Designing a nanobody against ribosomal protein bS6

How does a binder grip a surface where oily side chains lie among acidic and basic ones? Burying the first kind can help, but burying a charge without a partner has a cost. This is the problem posed by a largely β-sheet site on small ribosomal subunit protein bS6 from an unclassified Nitrospinota bacterium. All structures here, and all verdicts on whether binding strengthens, weakens or holds, come from computation rather than measurement.

Target sequence: MRPYESIFVLKPDLDEKKVDGQIEKVKEFIEKNGGKVITLEKWGKKKLAYIVKKNRFGIYVFIHFESEPALISNLQRNYKLNEDIIRYMTVLYKESAKKAAPEERASSGLQNAEGVTEAEDDMIEGAL

Starting nanobody: QVQLVESGGGLVQPGGRLRLSCAASGFNIHRSLIQWYRQSPGTERELVAAIAWSVGMPDYGDSVKGRFTISRDNAKTTVYLEMNSLKPEDTATYYCSASTAEGTYWGRGTQVTVSS

Numbering runs sequentially along each chain and follows no antibody scheme. Every mutation is in the nanobody, and each variant is built on and compared with the baseline, the best design so far.

1. What happens on changing arginine 31 to tryptophan in CDR1 and serine 99 to glutamine in CDR3? Predicted affinity falls steeply, and no reliable binding pose emerges. In the baseline, Arg31 lies against the target's Thr39 and Phe62 and forms a salt bridge with its Glu41, while Ser99 touches target Lys46. Tryptophan cannot supply that positive charge, a plausible cause, though the two mutations are not separated.

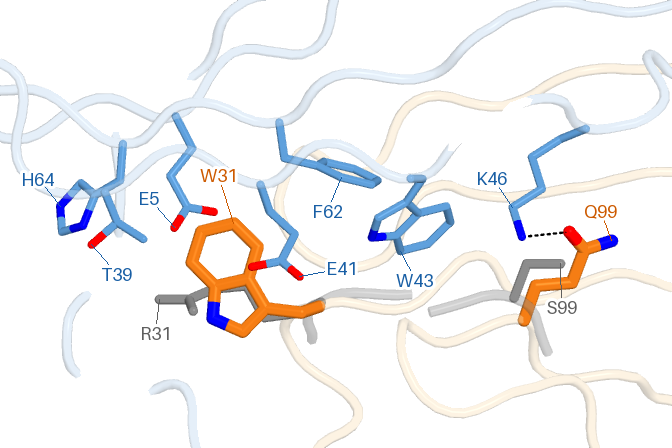
Arginine 31 to tryptophan and serine 99 to glutamine near target Glu41, Lys46 and Phe62, with old side chains in gray, new ones in orange and target residues in blue. Here and below, any dashes link polar atoms that lie close in one sampled model; the description keeps to bonds found in a majority of the models.

2. How does CDR2 take serine 54 to histidine with valine 55 to phenylalanine? The calculation disfavors the pair and cannot place the binder confidently. Val55 sits on a hydrophobic patch made of the target's Ile7, Met89 and Val91, and Ser54 grazes the surface beside it. Two rings may be more than this space can hold.

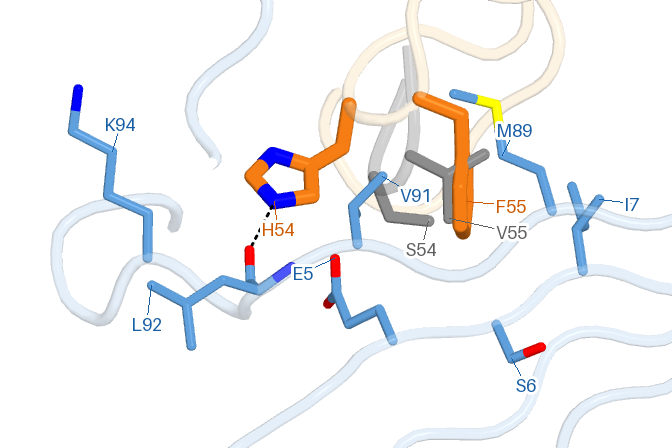
Serine 54 to histidine and valine 55 to phenylalanine, with target Ile7, Met89 and Val91.

3. What of arginine 31 to histidine and leucine 33 to tryptophan, both in CDR1? This is expected to be a much weaker binder, with no dependable pose. Histidine is shorter than arginine and mostly neutral, so it is a poor substitute opposite target Glu41. Leu33 nestles against the target's Trp43, Lys46 and Tyr60, where an indole may not fit. Either mutation could be responsible.

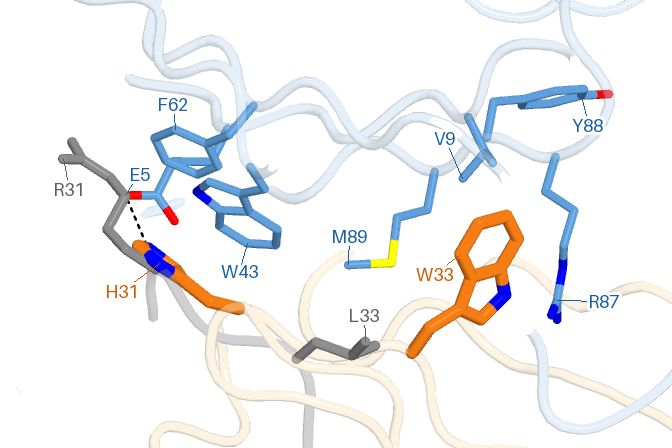
Arginine 31 to histidine and leucine 33 to tryptophan, with target residues including Trp43 and Phe62.

4. Suppose we change phenylalanine 27 to tyrosine in CDR1 and aspartate 59 to leucine in CDR2? The result is predicted to be severely damaging, and the binding mode becomes uncertain. Phe27 has no lasting contact with the target, whereas Asp59 rests on target Ala49 and Tyr50 and pairs with target Arg87. Losing that salt bridge is the likelier explanation, although Tyr27 could affect the loop's shape.

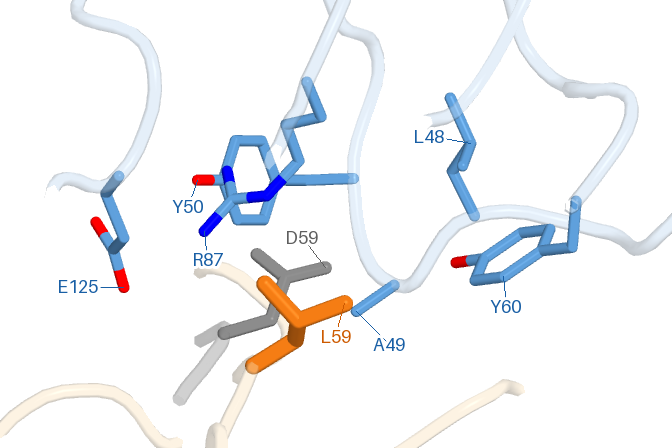
Aspartate 59 to leucine, with target Ala49, Tyr50 and Arg87.

5. What follows from proline 58 to valine in CDR2 and threonine 100 to isoleucine in CDR3? Both together are predicted to be tolerated, with little change, and the baseline stays. Old and new side chains alike only brush the target, position 58 at Arg87 and position 100 at Trp43. The pose moves and the binder's Met57 reaches target Ile7, without evident benefit.

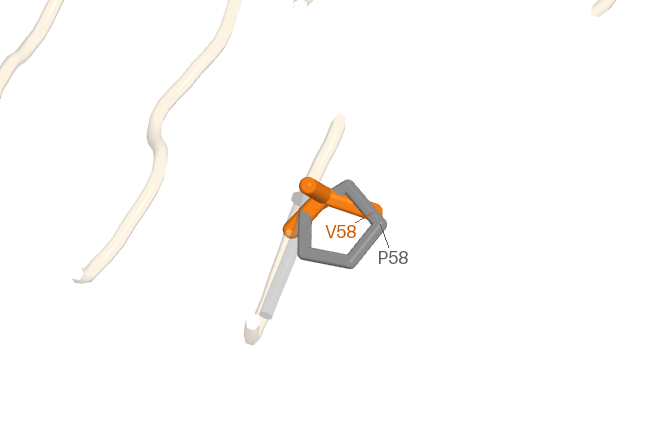
Proline 58 to valine, with the old binder laid onto the new pose and no target residue near enough to draw.

6. How does CDR3 respond to serine 99 to tyrosine and alanine 101 to lysine? Predicted affinity falls, and the model gives no trustworthy pose. The baseline has small residues here, Ser99 against target Lys46 and Ala101 skimming target Glu41, Lys42 and Trp43. The larger replacements may crowd this edge, and a new lysine would find like as well as opposite charges nearby.

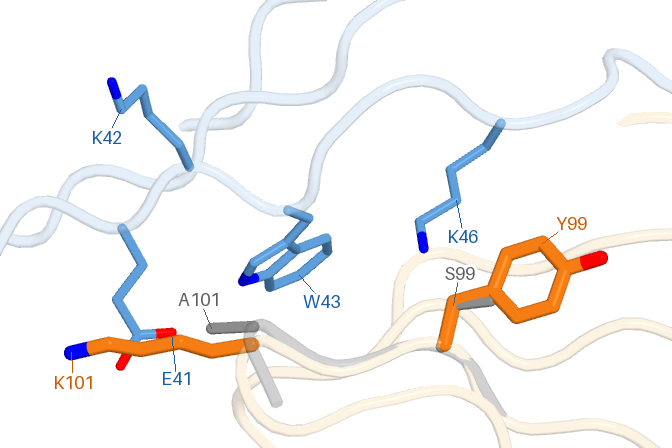
Serine 99 to tyrosine and alanine 101 to lysine, laid onto the earlier pose beside target Glu41, Lys42, Trp43 and Lys46.

7. What about leucine 33 to isoleucine in CDR1 with alanine 101 to tryptophan in CDR3? The calculation strongly disfavors this variant and settles on no convincing complex. Isoleucine branches closer to the backbone than leucine, which could spoil the fit against the target's Trp43, Lys46 and Tyr60. Trp101 also adds considerable bulk near target Trp43, so the blame cannot be assigned.

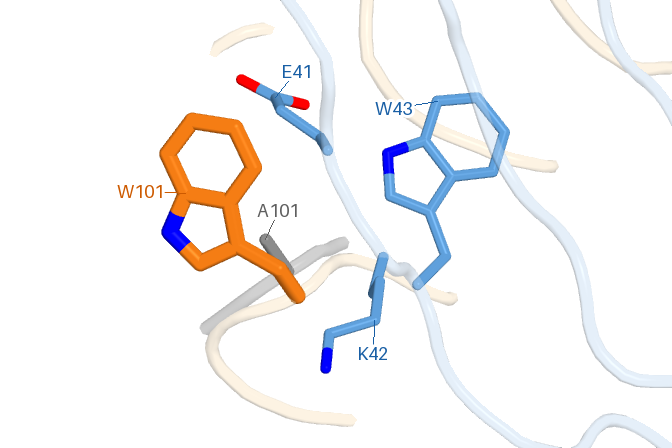
Alanine 101 to tryptophan, laid onto the earlier pose beside target Glu41, Lys42 and Trp43.

8. What does isoleucine 29 to valine in CDR1 do alone? Predicted affinity is essentially unchanged, and the mutation is not kept. Neither side chain holds a contact with the target, so trimming one carbon probably matters little. The pose shifts and the binder's framework Asn74 picks up target Ala100, with no apparent gain.

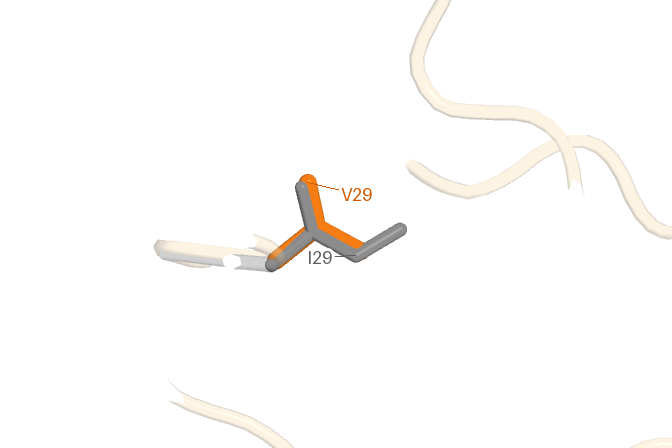
Isoleucine 29 to valine, with the old binder laid onto the new pose and no target residue within drawing range.

9. Where do proline 58 to isoleucine in CDR2 and glutamate 102 to tyrosine in CDR3 lead? Predicted affinity rises sharply, and both mutations enter the baseline. Their own contacts do not explain it: position 58 still only grazes target Arg87, and position 102 has no steady partner. In the shifted pose, the binder's Val55 gains target Glu5 and its Met57 gains target Ile7. The effect may be indirect, but that Met57 contact also appears in variant 5, and neither mutation can be credited alone.

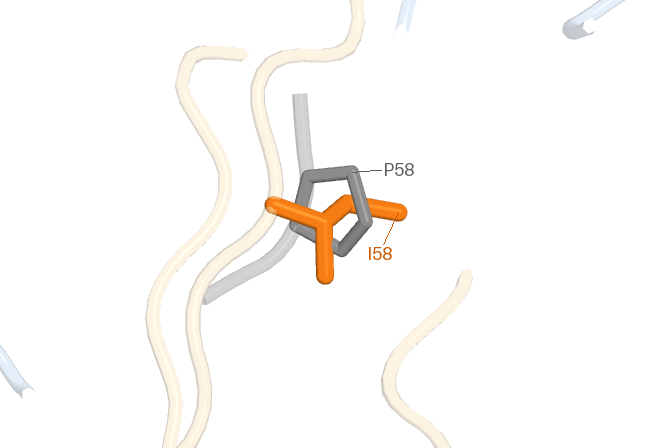
Proline 58 to isoleucine, with the old binder laid onto the new pose and no target residue close enough to show.

10. How do tryptophan 53 to isoleucine and valine 55 to glutamine fare in CDR2? A weaker binder is expected. Position 53 makes no stable target contact either way. Val55 covers the target's Glu5, Ser6, Ile7, Met89 and Val91, but in the altered pose Gln55 retains only Ser6 and Ile7. Together with variant 2, this suggests that the patch prefers a compact nonpolar side chain, though each variant carries a second mutation.

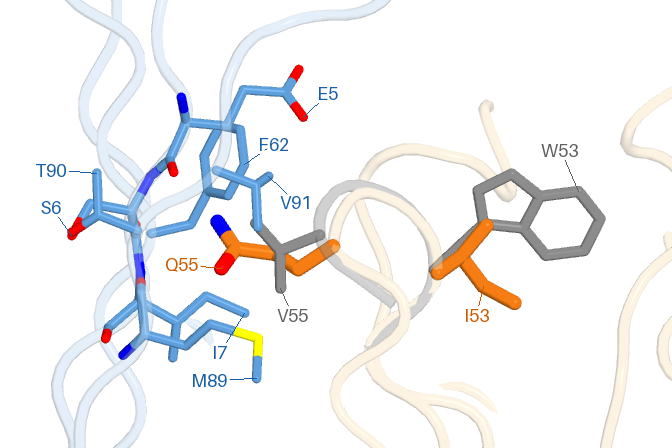
Valine 55 to glutamine and tryptophan 53 to isoleucine, with the old binder laid onto the new pose near target Ser6, Ile7, Met89 and Val91.

11. And tryptophan 53 to tyrosine with aspartate 59 to tyrosine, also in CDR2? These are predicted to be highly damaging, leaving the pose unresolved. As in variant 4, a neutral residue replaces the carboxylate that pairs with target Arg87. The shared result points to Asp59, but Trp53 might support the loop even without a steady target contact.

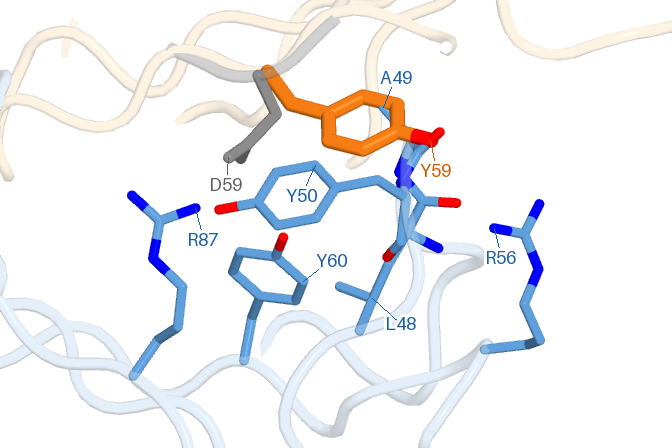
Aspartate 59 to tyrosine, laid onto the earlier pose among target Ala49, Tyr50 and Arg87.

12. What is the effect of arginine 31 to asparagine in CDR1 by itself? Predicted affinity drops a long way, and no credible pose remains. This time the loss belongs to position 31 alone. Asparagine has neither the charge to pair with target Glu41 nor arginine's length to lie along target Phe62. Since the tryptophan and histidine variants also fare badly, a long cationic side chain appears to be needed.

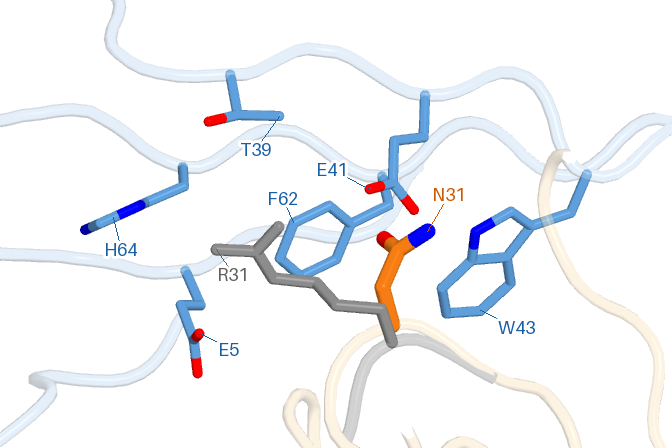
Arginine 31 to asparagine, laid onto the earlier pose near target Thr39, Glu41 and Phe62.

13. What comes of serine 54 to alanine in CDR2? The calculation strongly favors it, and Ala54 joins the baseline. Ser54 presses on target Phe62, whereas alanine only skims the target's Glu5, Phe62 and Val91. As the pose adjusts, the binder's Arg31 regains target Thr39 and its Met57 trades target Ile7 for Tyr60. Removing a hydroxyl from a tight, largely nonpolar spot may let the binder settle better, which also fits the result with bulky histidine in variant 2.

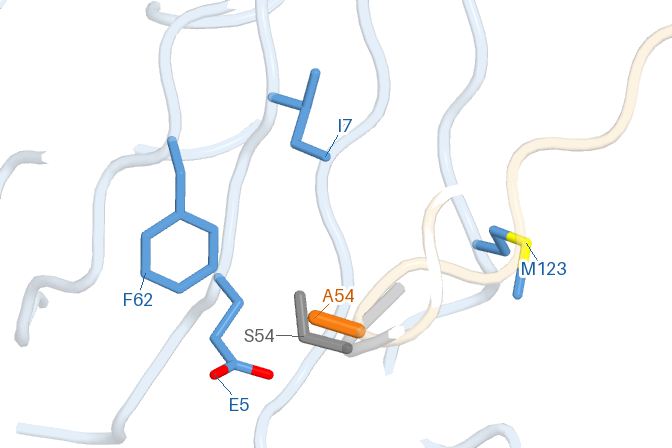
Serine 54 to alanine, with target Glu5, Ile7 and Phe62.

14. How about alanine 52 to valine in CDR2 and threonine 104 to aspartate in CDR3? The pair is predicted to be advantageous and is carried forward. Ala52 hardly reaches target Ile7, but Val52 packs against the target's Ile7, Trp43 and Tyr60, apparently filling a hydrophobic gap. Asp104 turns threonine's hydrogen bond with target Lys46 into a salt bridge. The pose shifts too, returning the binder's Met57 from target Tyr60 to Ile7. Either mutation, or both, could account for the gain.

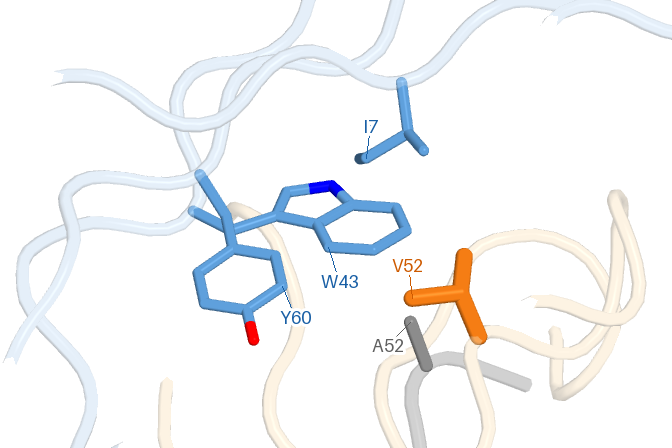
Alanine 52 to valine, with target Ile7, Trp43 and Tyr60.

15. What results from methionine 57 to arginine in CDR2 and threonine 100 to isoleucine in CDR3? A far weaker binder is expected. Met57 lies across the target's Ile7, Arg87 and Met89. Arg57 keeps Met89 and, like the binder's Asp59, forms a new hydrogen bond to target Tyr50, but it brings a positive charge close to Arg87. The binder's Leu33 and Val52 lose target Tyr60, and its Val55 loses target Glu5. Ile100 remains peripheral and is part of the tolerated variant 5, so repulsion and lost packing from Arg57 are the probable causes.

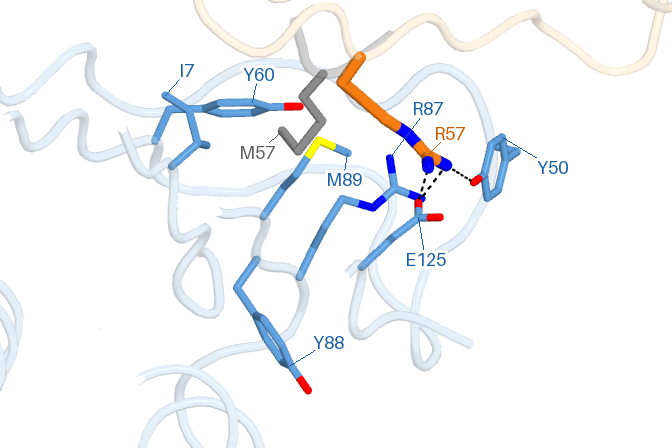
Methionine 57 to arginine, with target Ile7, Tyr50, Arg87 and Met89.

16. What if we change serine 32 to asparagine in CDR1 and aspartate 104 to asparagine in CDR3? The calculation disfavors the combination. Position 32 just brushes target Trp43 in both forms, while the salt bridge from position 104 to target Lys46 reverts to a hydrogen bond. The binder also shifts, parting Val52 from target Ile7 and Ala101 from target Glu41. With variant 14, this supports a negative charge at 104 without isolating its effect.

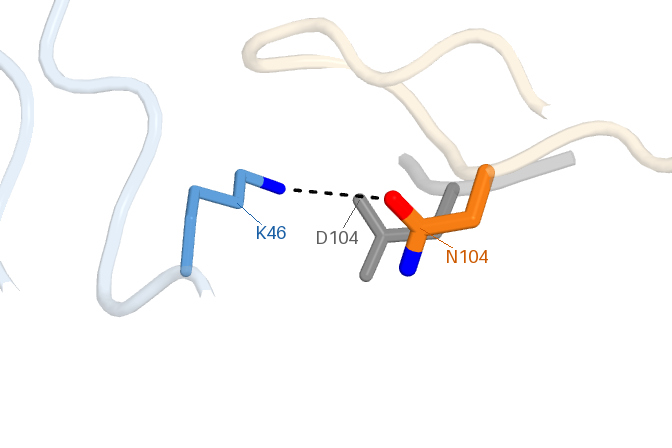
Aspartate 104 to asparagine, with target Lys46.

17. What does methionine 57 to tyrosine in CDR2 do on its own? Predicted affinity declines. Tyr57 still packs against target Arg87 and Met89 and adds a hydrogen bond to Arg87, but it gives up target Ile7. In the shifted pose, the backbone of the binder's Ile58 also loses a hydrogen bond that it makes to Arg87 in the baseline. Considering arginine as well, a flexible nonpolar chain seems worth more here than an extra polar contact.

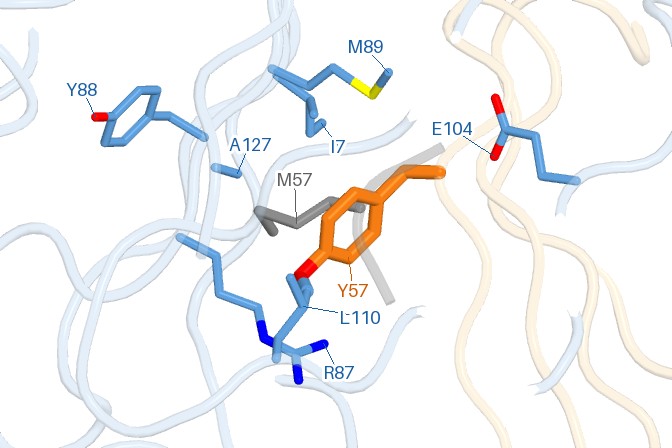
Methionine 57 to tyrosine, with target Ile7, Arg87 and Met89.

18. What is the outcome of glycine 56 to valine in CDR2 and serine 99 to valine in CDR3? The variant is predicted to be damaging. Gly56 grazes target Met89, and Val56 adds only a faint touch on target Glu120. Val99 still meets target Lys46, but the pose moves and the binder's Gln35 loses its hydrogen bond to the backbone of target Lys47. Valine may strain a backbone shape that glycine allows, or crowd position 99; the two cannot be told apart.

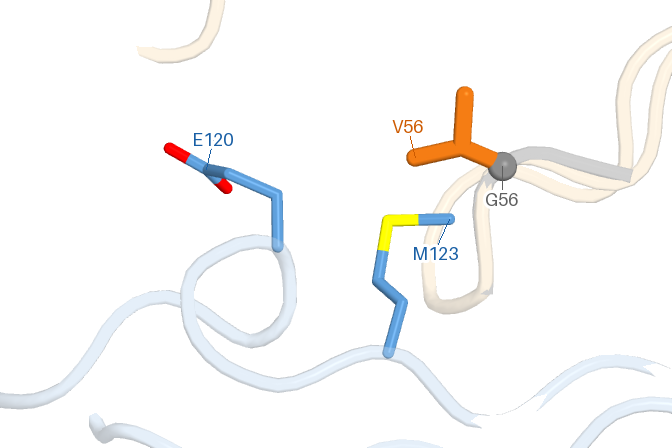
Glycine 56 to valine, with the old binder laid onto the new pose near target Glu120 and Met123.

The best design overall is variant 14, which carries Val52, Ala54, Ile58, Tyr102 and Asp104. It has a confidently modelled interface and is expected to bind much more strongly than the starting nanobody.

Final nanobody: QVQLVESGGGLVQPGGRLRLSCAASGFNIHRSLIQWYRQSPGTERELVAAIVWAVGMIDYGDSVKGRFTISRDNAKTTVYLEMNSLKPEDTATYYCSASTAYGDYWGRGTQVTVSS

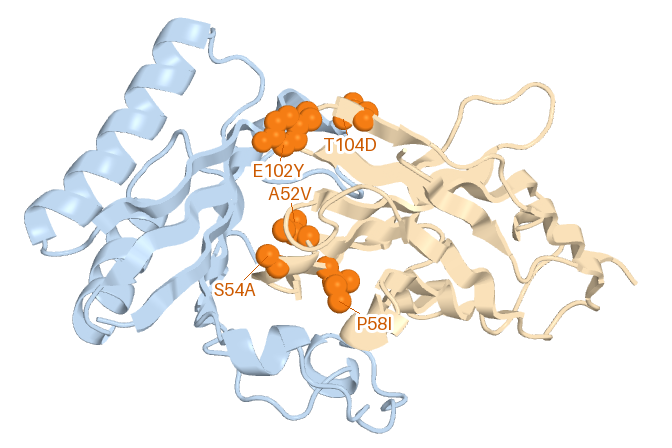
The whole final complex, with the target in pale blue, the binder in pale orange and side chains that differ from the start as orange spheres.

What, then, does this target want? The predictions favor complementary charges around a closely fitted nonpolar center. The binder's Arg31 pairs with target Glu41, its Asp59 with target Arg87 and its Asp104 with target Lys46; only the first is tested in isolation. Between them, the binder's Leu33 and Val52 cover target Trp43 and Tyr60, while its compact Val55 and flexible Met57 cover target Ile7 and Met89. Position 54 does best with a small nonpolar residue.

Hydrogen bonds from the binder's His30 to target Glu5 and from its Gln35 to the target Lys47 backbone persist from start to finish, as does the packing of framework Leu47, though none of these residues is mutated. Ile58 and Tyr102 are favored as a pair, for reasons that remain unclear.

The predictions argue against neutralizing the three charged binder residues, putting a positive charge beside target Arg87, or replacing the central aliphatic side chains with rings or polar groups. More tentatively, they favor leaving the binder's positions 56, 99 and 101 small.